A binder for this site on an HNH endonuclease has to satisfy mixed chemistry. Arginines and aspartates lie among leucines, a tryptophan and a histidine, spread over helices and loops, so the antibody must accommodate both kinds of charge while covering nonpolar surface.

Target: MSANAPQGGHVARSAAMLCQDPAFRLYLDRRRRHKLQLDESQLPDGTHSEQDARDWLCAACNIRSRAELDHDYEAERTFRQVRNRFNRWRAKQRGQA

Starting antibody Fv: VH: QVQLQQWGAGLLKPSETLSLTCAVYGGSVDQGVWSWIRQPPGKGLEWIGEIEMGRITNYNPSLKSRVTMSVDTSKNQFSLKVSSVTAADTAVYFCARRALYTNRSGVWGKGTTVTVSS VL: QSVLTQPPSASGTPGQRVSISCSGSSSNIGAGNVWWYQQLPGTAPKLLIFNNDQRPSGVPDRFSGSKSGTSASLAISGLRSEDEADYYCAAWDSSSGTNVFGTGTKVTVL

Computed backbone of the complex, before any changes:
């Protein structure tokens, strides 16, 4: 009986890989700096660990663990929106370089 | 895993400045929010304040006028100063790390006993 | 100063369930999350519960947390002698702009 915690699947793996991605963690650095209205000398890049990215994503999706993404339609929809926003941001960064 | 090692002078006279240092191992002082908490003998825990990247601070209002925290990125350390100490500042002082998006303190130093003589 | 109120002590015999209340206000527990710390004699506090009811890796599932309104509760089921310790709740208090701790509860195993 596998009753006590939801098992993760391919969506949870995708979310885990996103949290490990240095580009996503850089995105969160810059998003936080903008939200706090700070410049780079006040809050530089490199402030998000993988665990910080996980905490952010779980809060954004209103879940306790990324394993829930394979079992909660609304959380998965929100995750897809987050990933889409990040991918657009990343494409814009490459285009500017 | 992040580990914290702390030190500082343990015996002070009234009006002196308390100065404690906490070294960060297995991680970077640039990642996380760095806190100081104290515990008077036989009493509960009191949050002193926190610092992120040496510029973003939040101090307990009851102590704010006497507290300064700083970060030394070259040594991967953070520090606490409490000016004008009295016997009420006698406590075990702990350094700790919390995550950016939660208010939990997940990693703690072992504590430094500070005694302010009468 | 804002503080979260806990009973000063709680006790039980091995195998029993012990609950510890934590009473706050709308500016702390009512508005945000609660953490719990275990402090064994002579040691630094150890994170026991975060975000109201979540356990860090290595914390047994006989420790559970809950929150309702402006109050929180820690439960220890299957009480063991090694659970004899001080327990503190904690929360952010928006009215004072500080983290606040509970007054602490000494759990005694009879």
């Amino acid at each position: 009986m596998s009753a006590n915690a939801p098992q993760g699947g391919h969506v949870a793996r995708s979310a885990a890989m996103l949290c490990q991605d240095p580009a996503f963690r850089l995105y969160l650095d810059r998003r936080r700096r903008h939200k706090l209205q700070l410049d780079e000398s006040q809050l530089p890049d490199g402030t998000h660990s993988e665990q910080d990215a996980r905490d952010w994503l779980c809060a954004a999706c209103n879940i306790r663990s990324r394993a829930e993404l394979d079992h909660d339609y609304e959380a998965e929809r929100t995750f897809r929106q987050v990933r889409n926003r990040f991918n657009r941001w990343r494409a814009k960064q490459r285009g500017q370089a | 895993q992040v580990q914290l090692q702390q030190w500082g002078a343990g015996l002070l006279k009234p009006s002196e400045t308390l100065s404690l240092t906490c070294a960060v191992y297995g991680g970077s002082v640039d990642q996380g929010v760095w806190s100081w908490i104290r515990q008077p003998p036989g009493k509960g825990l009191e949050w002193i304040g926190e610092i992120e990247m040496g510029r973003i601070t939040n101090y307990n209002p009851s102590l704010k006028s006497r507290v300064t925290m700083s970060v030394d990125t070259s040594k991967n350390q953070f520090s606490l100063k409490v000016s004008s100490v009295t016997a009420a500042d006698t406590a075990v002082y702990f350094c700790a790390r919390r995550a950016l998006y939660t208010n939990r303190s997940g990693v703690w130093g072992k504590g430094t006993t500070v005694t302010v003589s009468s | 100063q804002s503080v979260l109120t806990q009973p000063p002590s709680a006790s039980g015999t091995p195998g029993q369930r012990v609950s510890i209340s934590c009473s706050g206000s709308s500016s702390n527990i009512g508005a945000g999350n609660v953490w719990w710390y275990q402090q064994l004699p002579g040691t630094a506090p150890k994170l026991l519960i975060f975000n109201n009811d979540q356990r860090p890796s290595g914390v047994p599932d006989r420790f559970s947390g809950s929150k309702s309104g402006t109050s929180a509760s820690l439960a220890i089921s299957g009480l063991r002698s090694e659970d004899e310790a001080d327990y503190y709740c904690a929360a952010w208090d928006s009215s004072s702009g500080t983290n606040v701790f509970g007054t602490g509860t000494k759990v005694t195993v009879l």

All structures and binding outcomes here are computed predictions, and none comes from an experiment. Numbering runs sequentially along each chain rather than following an antibody scheme. Antibody residues are marked VH or VL, and unmarked residues belong to the target. Each step is compared with the template, the best design so far.

## Step 1: VH D30I/R55T/S105I

VH Asp30 grazes Gly46 and Thr47, VH Arg55 rests on Gln42, and VH Ser105 has no lasting contact. What happens when they become isoleucine, threonine and isoleucine?

Predicted affinity increases, and this variant becomes the template. VH Ile30 skims Asp45 to Thr47, VH Thr55 just reaches Gln42, and VH Ile105 has no steady partner. VH Leu100 gains contact with Arg32 but loses its backbone hydrogen bond to Asp52. These shifts do not clearly explain the gain.

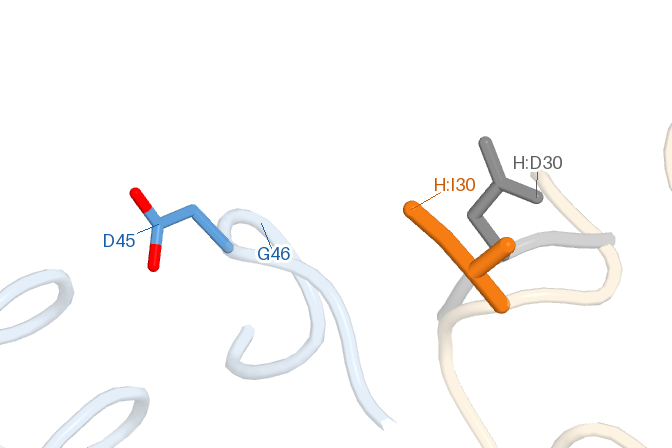
VH D30I near Asp45 and Gly46, with the old side chain gray, the new one orange and target residues blue. The close-ups each come from a single predicted structure, whose polar contacts are dashed; the description keeps to bonds found in a majority of the models.

## Step 2: VH Q31Y/E52Q/M53S

VH Gln31 hydrogen-bonds to the Gly46 backbone, VH Glu52 forms a salt bridge with Arg32, and VH Met53 lies against Leu43 and Pro44. How do tyrosine, glutamine and serine compare?

The modelled interaction gets much weaker. VH Tyr31 touches Gly46 and Thr47 without the hydrogen bond, VH Gln52 hydrogen-bonds to Arg32 without pairing its charge, and VH Ser53 keeps only Leu43. Any of these losses may contribute.

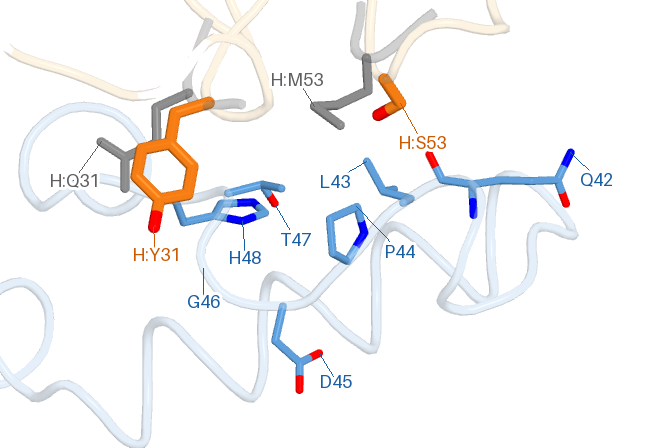
VH Q31Y/M53S beside the target loop from Gln42 to His48.

## Step 3: VH E52R/L100G/Y101L

In CDR-H3, VH Leu100 contacts Arg32 and His48, while VH Tyr101 hydrogen-bonds to His48 and lies against Asp52, Asp55 and Trp56. What if both shrink and VH Glu52, the partner of Arg32, reverses charge?

This is a far poorer predicted binder, with no reliable placement on the target. Repulsion from Arg32 and lost packing are both plausible causes.

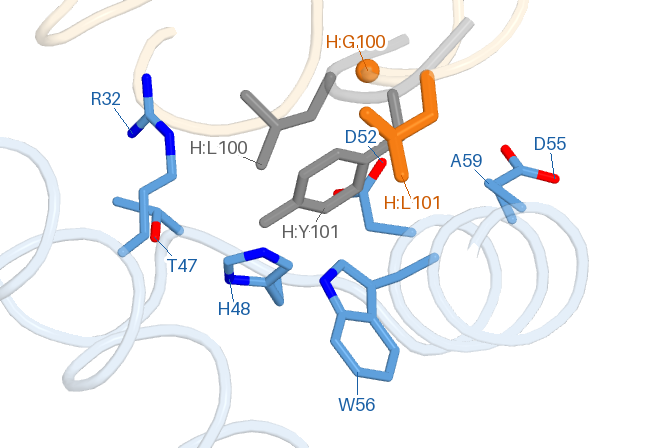
VH L100G/Y101L with Arg32, His48, Asp52, Asp55 and Trp56.

## Step 4: VH E52Y/L100N/T102H

VH Glu52 and VH Leu100 both meet Arg32, and VH Thr102 touches Asp55. What do tyrosine, asparagine and histidine do in their places?

Predicted affinity decreases. VH Tyr52 hydrogen-bonds to Arg32 and Thr47, VH Asn100 does so to Arg32 and Asp52, and VH His102 stays on Asp55. The added hydrogen bonds may not repay the lost salt bridge and leucine packing.

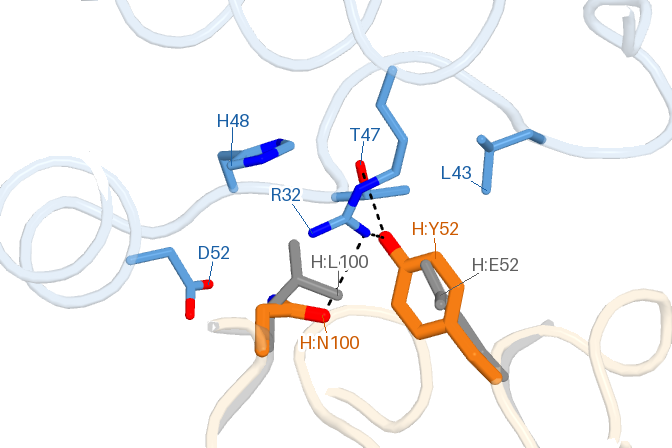
VH E52Y/L100N among Arg32, Leu43, Thr47, His48 and Asp52.

## Step 5: VH Q31L/R104E and VL R55S

VH Gln31 bonds to the Gly46 backbone, VH Arg104 pairs with Asp55, and VL Arg55 has no steady partner. What follows from leucine, glutamate and serine here?

The modelled interaction gets stronger, and all three mutations enter the template. VH Leu31 lies along Thr47, His48 and Ser49, and VH Ile56 gains contact with Leu43. Neither VH Glu104 nor VL Ser55 holds the target, so the salt bridge to Asp55 appears dispensable. No single mutation can be credited.

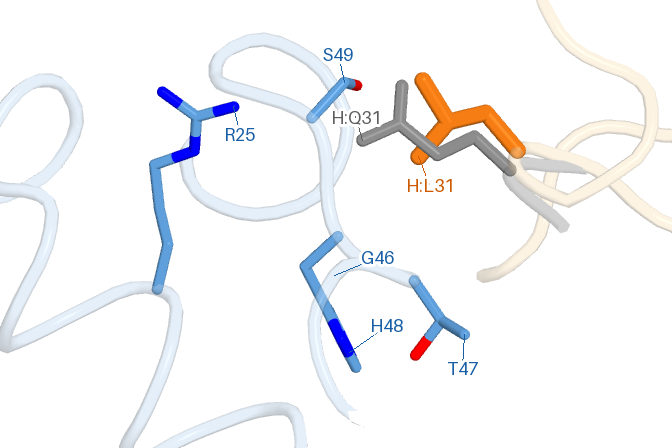
VH Q31L beside Gly46, Thr47, His48 and Ser49.

## Step 6: VH L31I/Y101P/T102E

VH Leu31 covers Thr47 to Ser49, VH Tyr101 spans His48 and the neighboring helix, and VH Thr102 meets Asp55. How do isoleucine, proline and glutamate fare?

Predicted affinity falls steeply, and no dependable pose emerges. Proline removes the aromatic ring and constrains the backbone, while glutamate may repel Asp55.

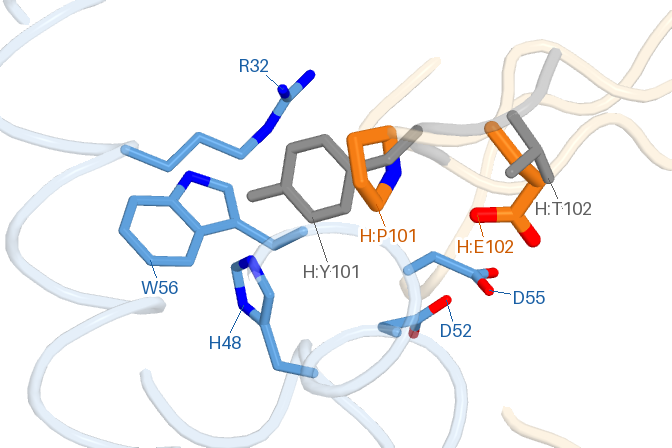
VH Y101P/T102E laid onto the template's pose, near His48, Asp52, Asp55 and Trp56.

## Step 7: VH L31H/Y101M

What if histidine replaces VH Leu31 along Thr47 to Ser49, and methionine replaces VH Tyr101 against His48 and Trp56?

The result is a much poorer predicted binder whose position is uncertain. Methionine offers neither tyrosine's flat ring nor its hydroxyl, a likely cost, although the histidine may share the blame.

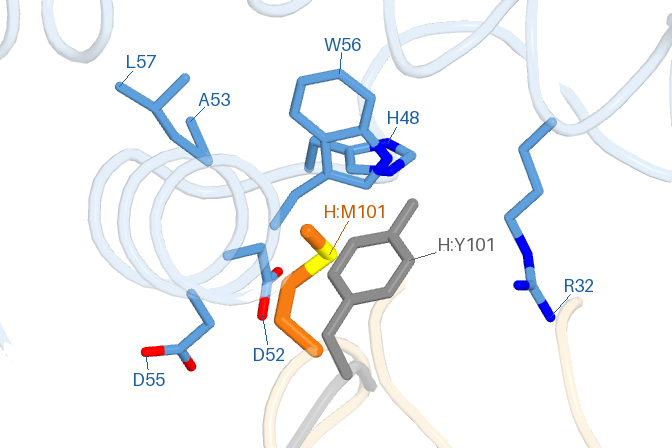
VH Y101M overlaid on the template's pose, with His48, Asp52, Asp55 and Trp56.

## Step 8: VH E52W/L100I

VH Glu52 pairs with Arg32, and VH Leu100 fits against Arg32, His48 and Asp52. What is the effect of tryptophan and isoleucine?

The modelled interaction weakens greatly, leaving no trustworthy contacts to read. Tryptophan replaces charge with bulk, and isoleucine branches closer to the backbone; either could disturb the fit around Arg32.

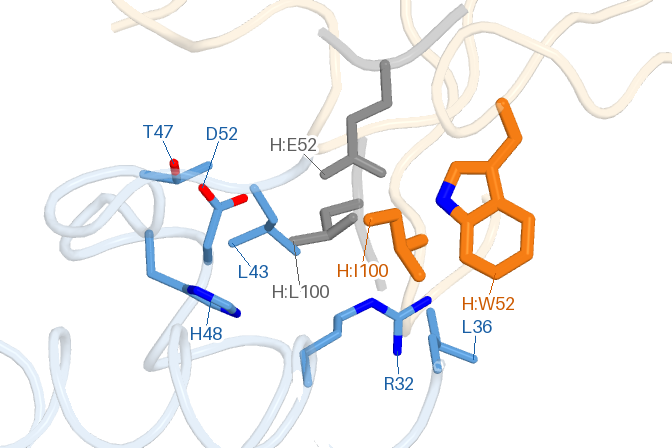
VH E52W/L100I with Arg32, Leu43, His48 and Asp52.

## Step 9: VH L31G/E52I

VH Leu31 lines the loop at Thr47 to Ser49, and VH Glu52 balances Arg32. How does the design respond to glycine and isoleucine?

Predicted affinity drops sharply, and the complex has no well-defined arrangement. Glycine has no side chain to pack and isoleucine cannot form a salt bridge, so both contacts probably suffer.

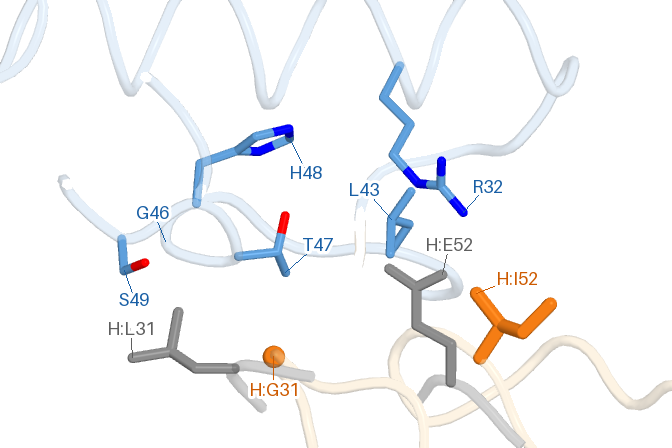
VH L31G/E52I placed on the template's pose, near Arg32 and Gly46 to Ser49.

## Step 10: VH T55R/I56V and VL Q54R

VH Thr55 hydrogen-bonds to the Gln42 backbone, VH Ile56 contacts Leu38 and Leu43, and VL Gln54 leans on Arg64. What do two arginines and a valine change?

Predicted affinity is about the same, and the template stays. VH Arg55 and VH Val56 only brush the target, while VL Arg54 adds a hydrogen bond to the Arg64 backbone. Gains and losses may cancel, or these contacts may matter little.

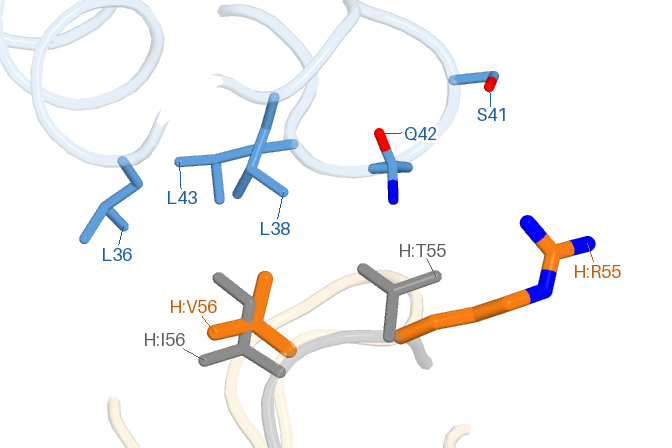
VH T55R/I56V near Leu38, Ser41, Gln42 and Leu43.

## Step 11: VH L31Q/N58K

VH Leu31 sits against Thr47, His48 and Ser49, whereas VH Asn58 has no persistent contact. What comes of glutamine and lysine?

This variant is a better predicted binder and becomes the template. VH Gln31 hydrogen-bonds to the Gly46 backbone while touching Thr47 and Ser49, and VH Lys58 has no steady partner. The hydrogen bond may explain the gain, in which case step 5 probably owes its improvement to its other mutations, but an indirect effect of the lysine remains possible.

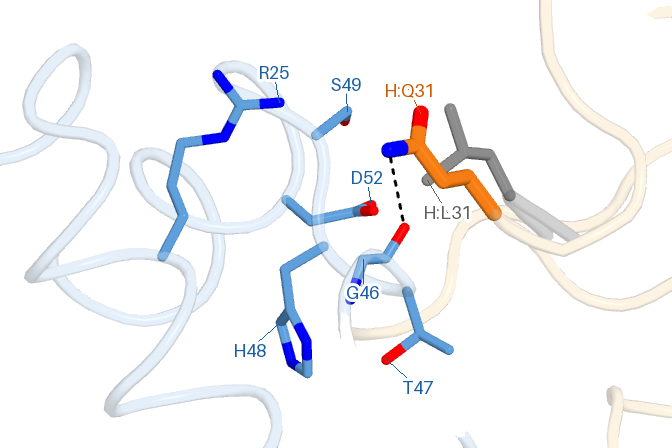
VH L31Q alongside Gly46, Thr47, His48 and Ser49.

## Step 12: VH E52D/Y101H and VL D53E

VH Glu52 pairs with Arg32, VL Asp53 pairs with Arg64, and VH Tyr101 bonds to His48. What happens when each gives way to a chemical relative?

The modelled interaction becomes far weaker. Yet both salt bridges persist, and VH His101 keeps the tyrosine's partners, so the contacts do not explain the loss. Side-chain length and ring size may matter.

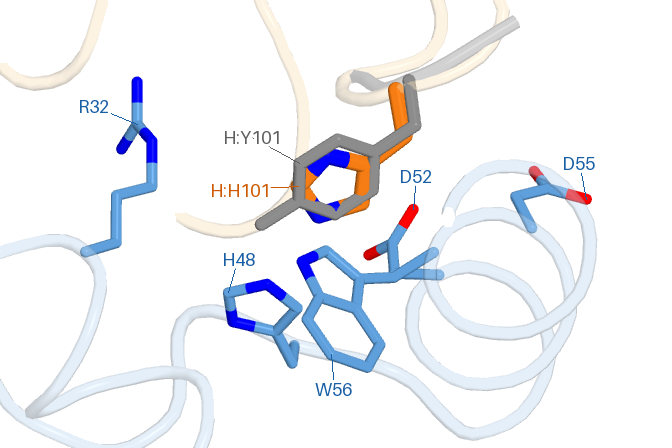
VH Y101H with His48, Asp52, Asp55 and Trp56.

## Step 13: VH M53E and VL Q54D

VH Met53 rests on Pro44 and VL Gln54 on Arg64. How does an acid at each position perform?

Predicted affinity decreases greatly, with no reliable pose. A carboxylate against the nonpolar ring of Pro44 is a plausible penalty, though the two mutations cannot be separated.

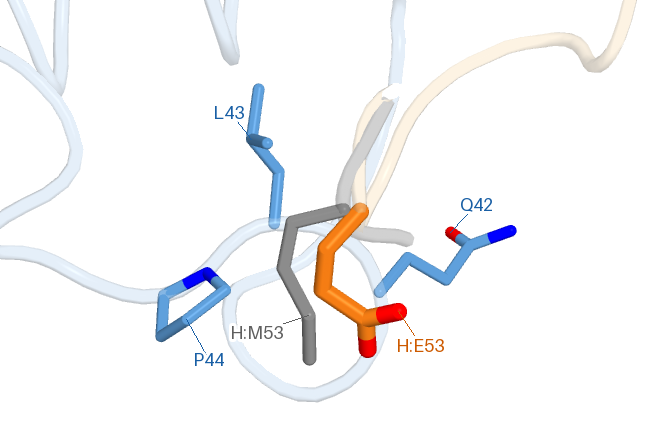
VH M53E superimposed on the template's pose, beside Gln42, Leu43 and Pro44.

## Step 14: VH Q31S/M53F and VL Q54R

VH Gln31 reaches the Gly46 backbone, VH Met53 covers Pro44, and VL Gln54 touches Arg64. What do serine, phenylalanine and arginine bring?

They make a poorer predicted binder. VH Ser31 bonds to the Thr47 backbone instead and loses Ser49, VH Phe53 contacts Gln42 and Pro44, and VL Arg54 bonds to the Arg64 backbone while bringing like charges together. Since step 10 includes that arginine without net loss, the VH mutations may be the likelier causes.

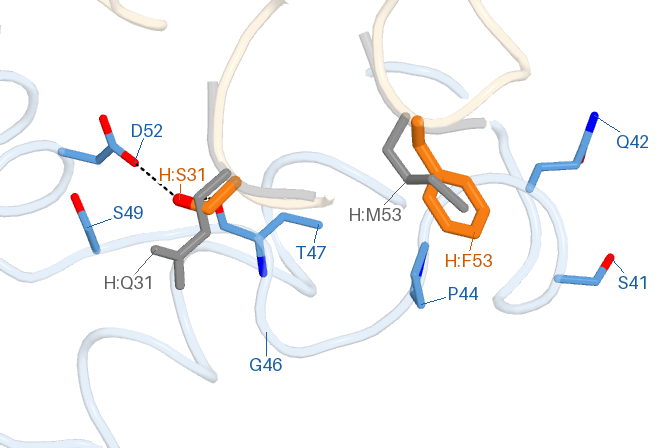
VH Q31S/M53F near Gln42, Pro44, Gly46, Thr47 and Ser49.

## Step 15: VH E52Y and VL D53W

VH Glu52 and VL Asp53 form salt bridges with Arg32 and Arg64, respectively. What if both become aromatic?

The modelled interaction is much weaker. VH Tyr52 hydrogen-bonds to Arg32 and touches Leu43, VL Trp53 lies on Arg64, and VH Ile56 loses Leu38. A new salt bridge between VH Arg97 and Asp52 apparently cannot make up for those removed.

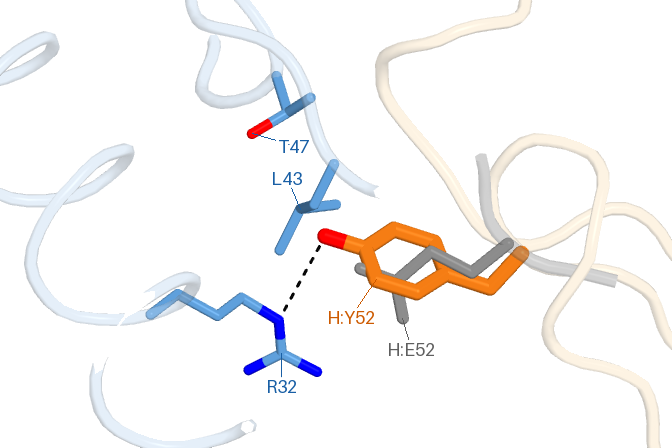
VH E52Y with Arg32, Leu43 and Thr47.

## What the target asks of a binder

The best design is the template from step 11, a far better predicted binder than the start. It carries VH D30I/R55T/N58K/R104E/S105I and VL R55S.

Final design: VH: QVQLQQWGAGLLKPSETLSLTCAVYGGSVIQGVWSWIRQPPGKGLEWIGEIEMGTITKYNPSLKSRVTMSVDTSKNQFSLKVSSVTAADTAVYFCARRALYTNEIGVWGKGTTVTVSS VL: QSVLTQPPSASGTPGQRVSISCSGSSSNIGAGNVWWYQQLPGTAPKLLIFNNDQSPSGVPDRFSGSKSGTSASLAISGLRSEDEADYYCAAWDSSSGTNVFGTGTKVTVL

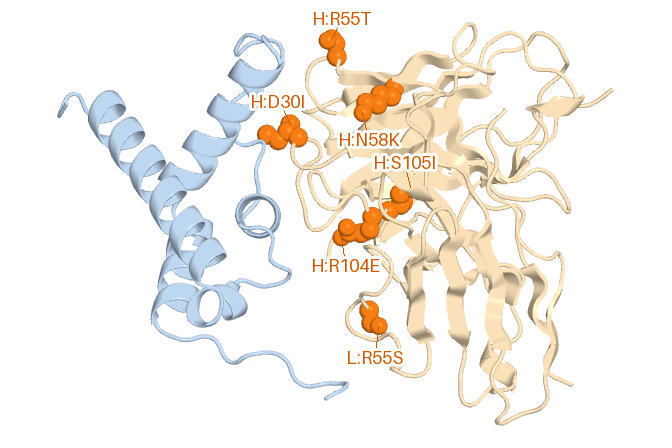
The final complex, with the target pale blue, the antibody pale orange and side chains that differ from the start as orange spheres.

The predictions favor acids facing the target's arginines: VH Glu52 at Arg32 and, on thinner evidence, VL Asp53 at Arg64. They also favor a large, hydrogen-bonding aromatic, VH Tyr101, against His48, Asp52, Asp55 and Trp56, with nonpolar VH Leu100 beside it. Along the target loop, they prefer VH Gln31, whose amide reaches the Gly46 backbone, and nonpolar VH Met53 on Pro44. VH positions 55 and 104 appear more forgiving.

Every variant that replaces VH Glu52, VH Met53, VH Leu100 or VH Tyr101 has lower predicted affinity, although each carries several mutations, so individual roles remain inferences. The predictions argue against removing the charge opposite Arg32, shrinking the tyrosine, or trading nonpolar packing for polar groups, and against assuming that a similar side chain will serve equally well.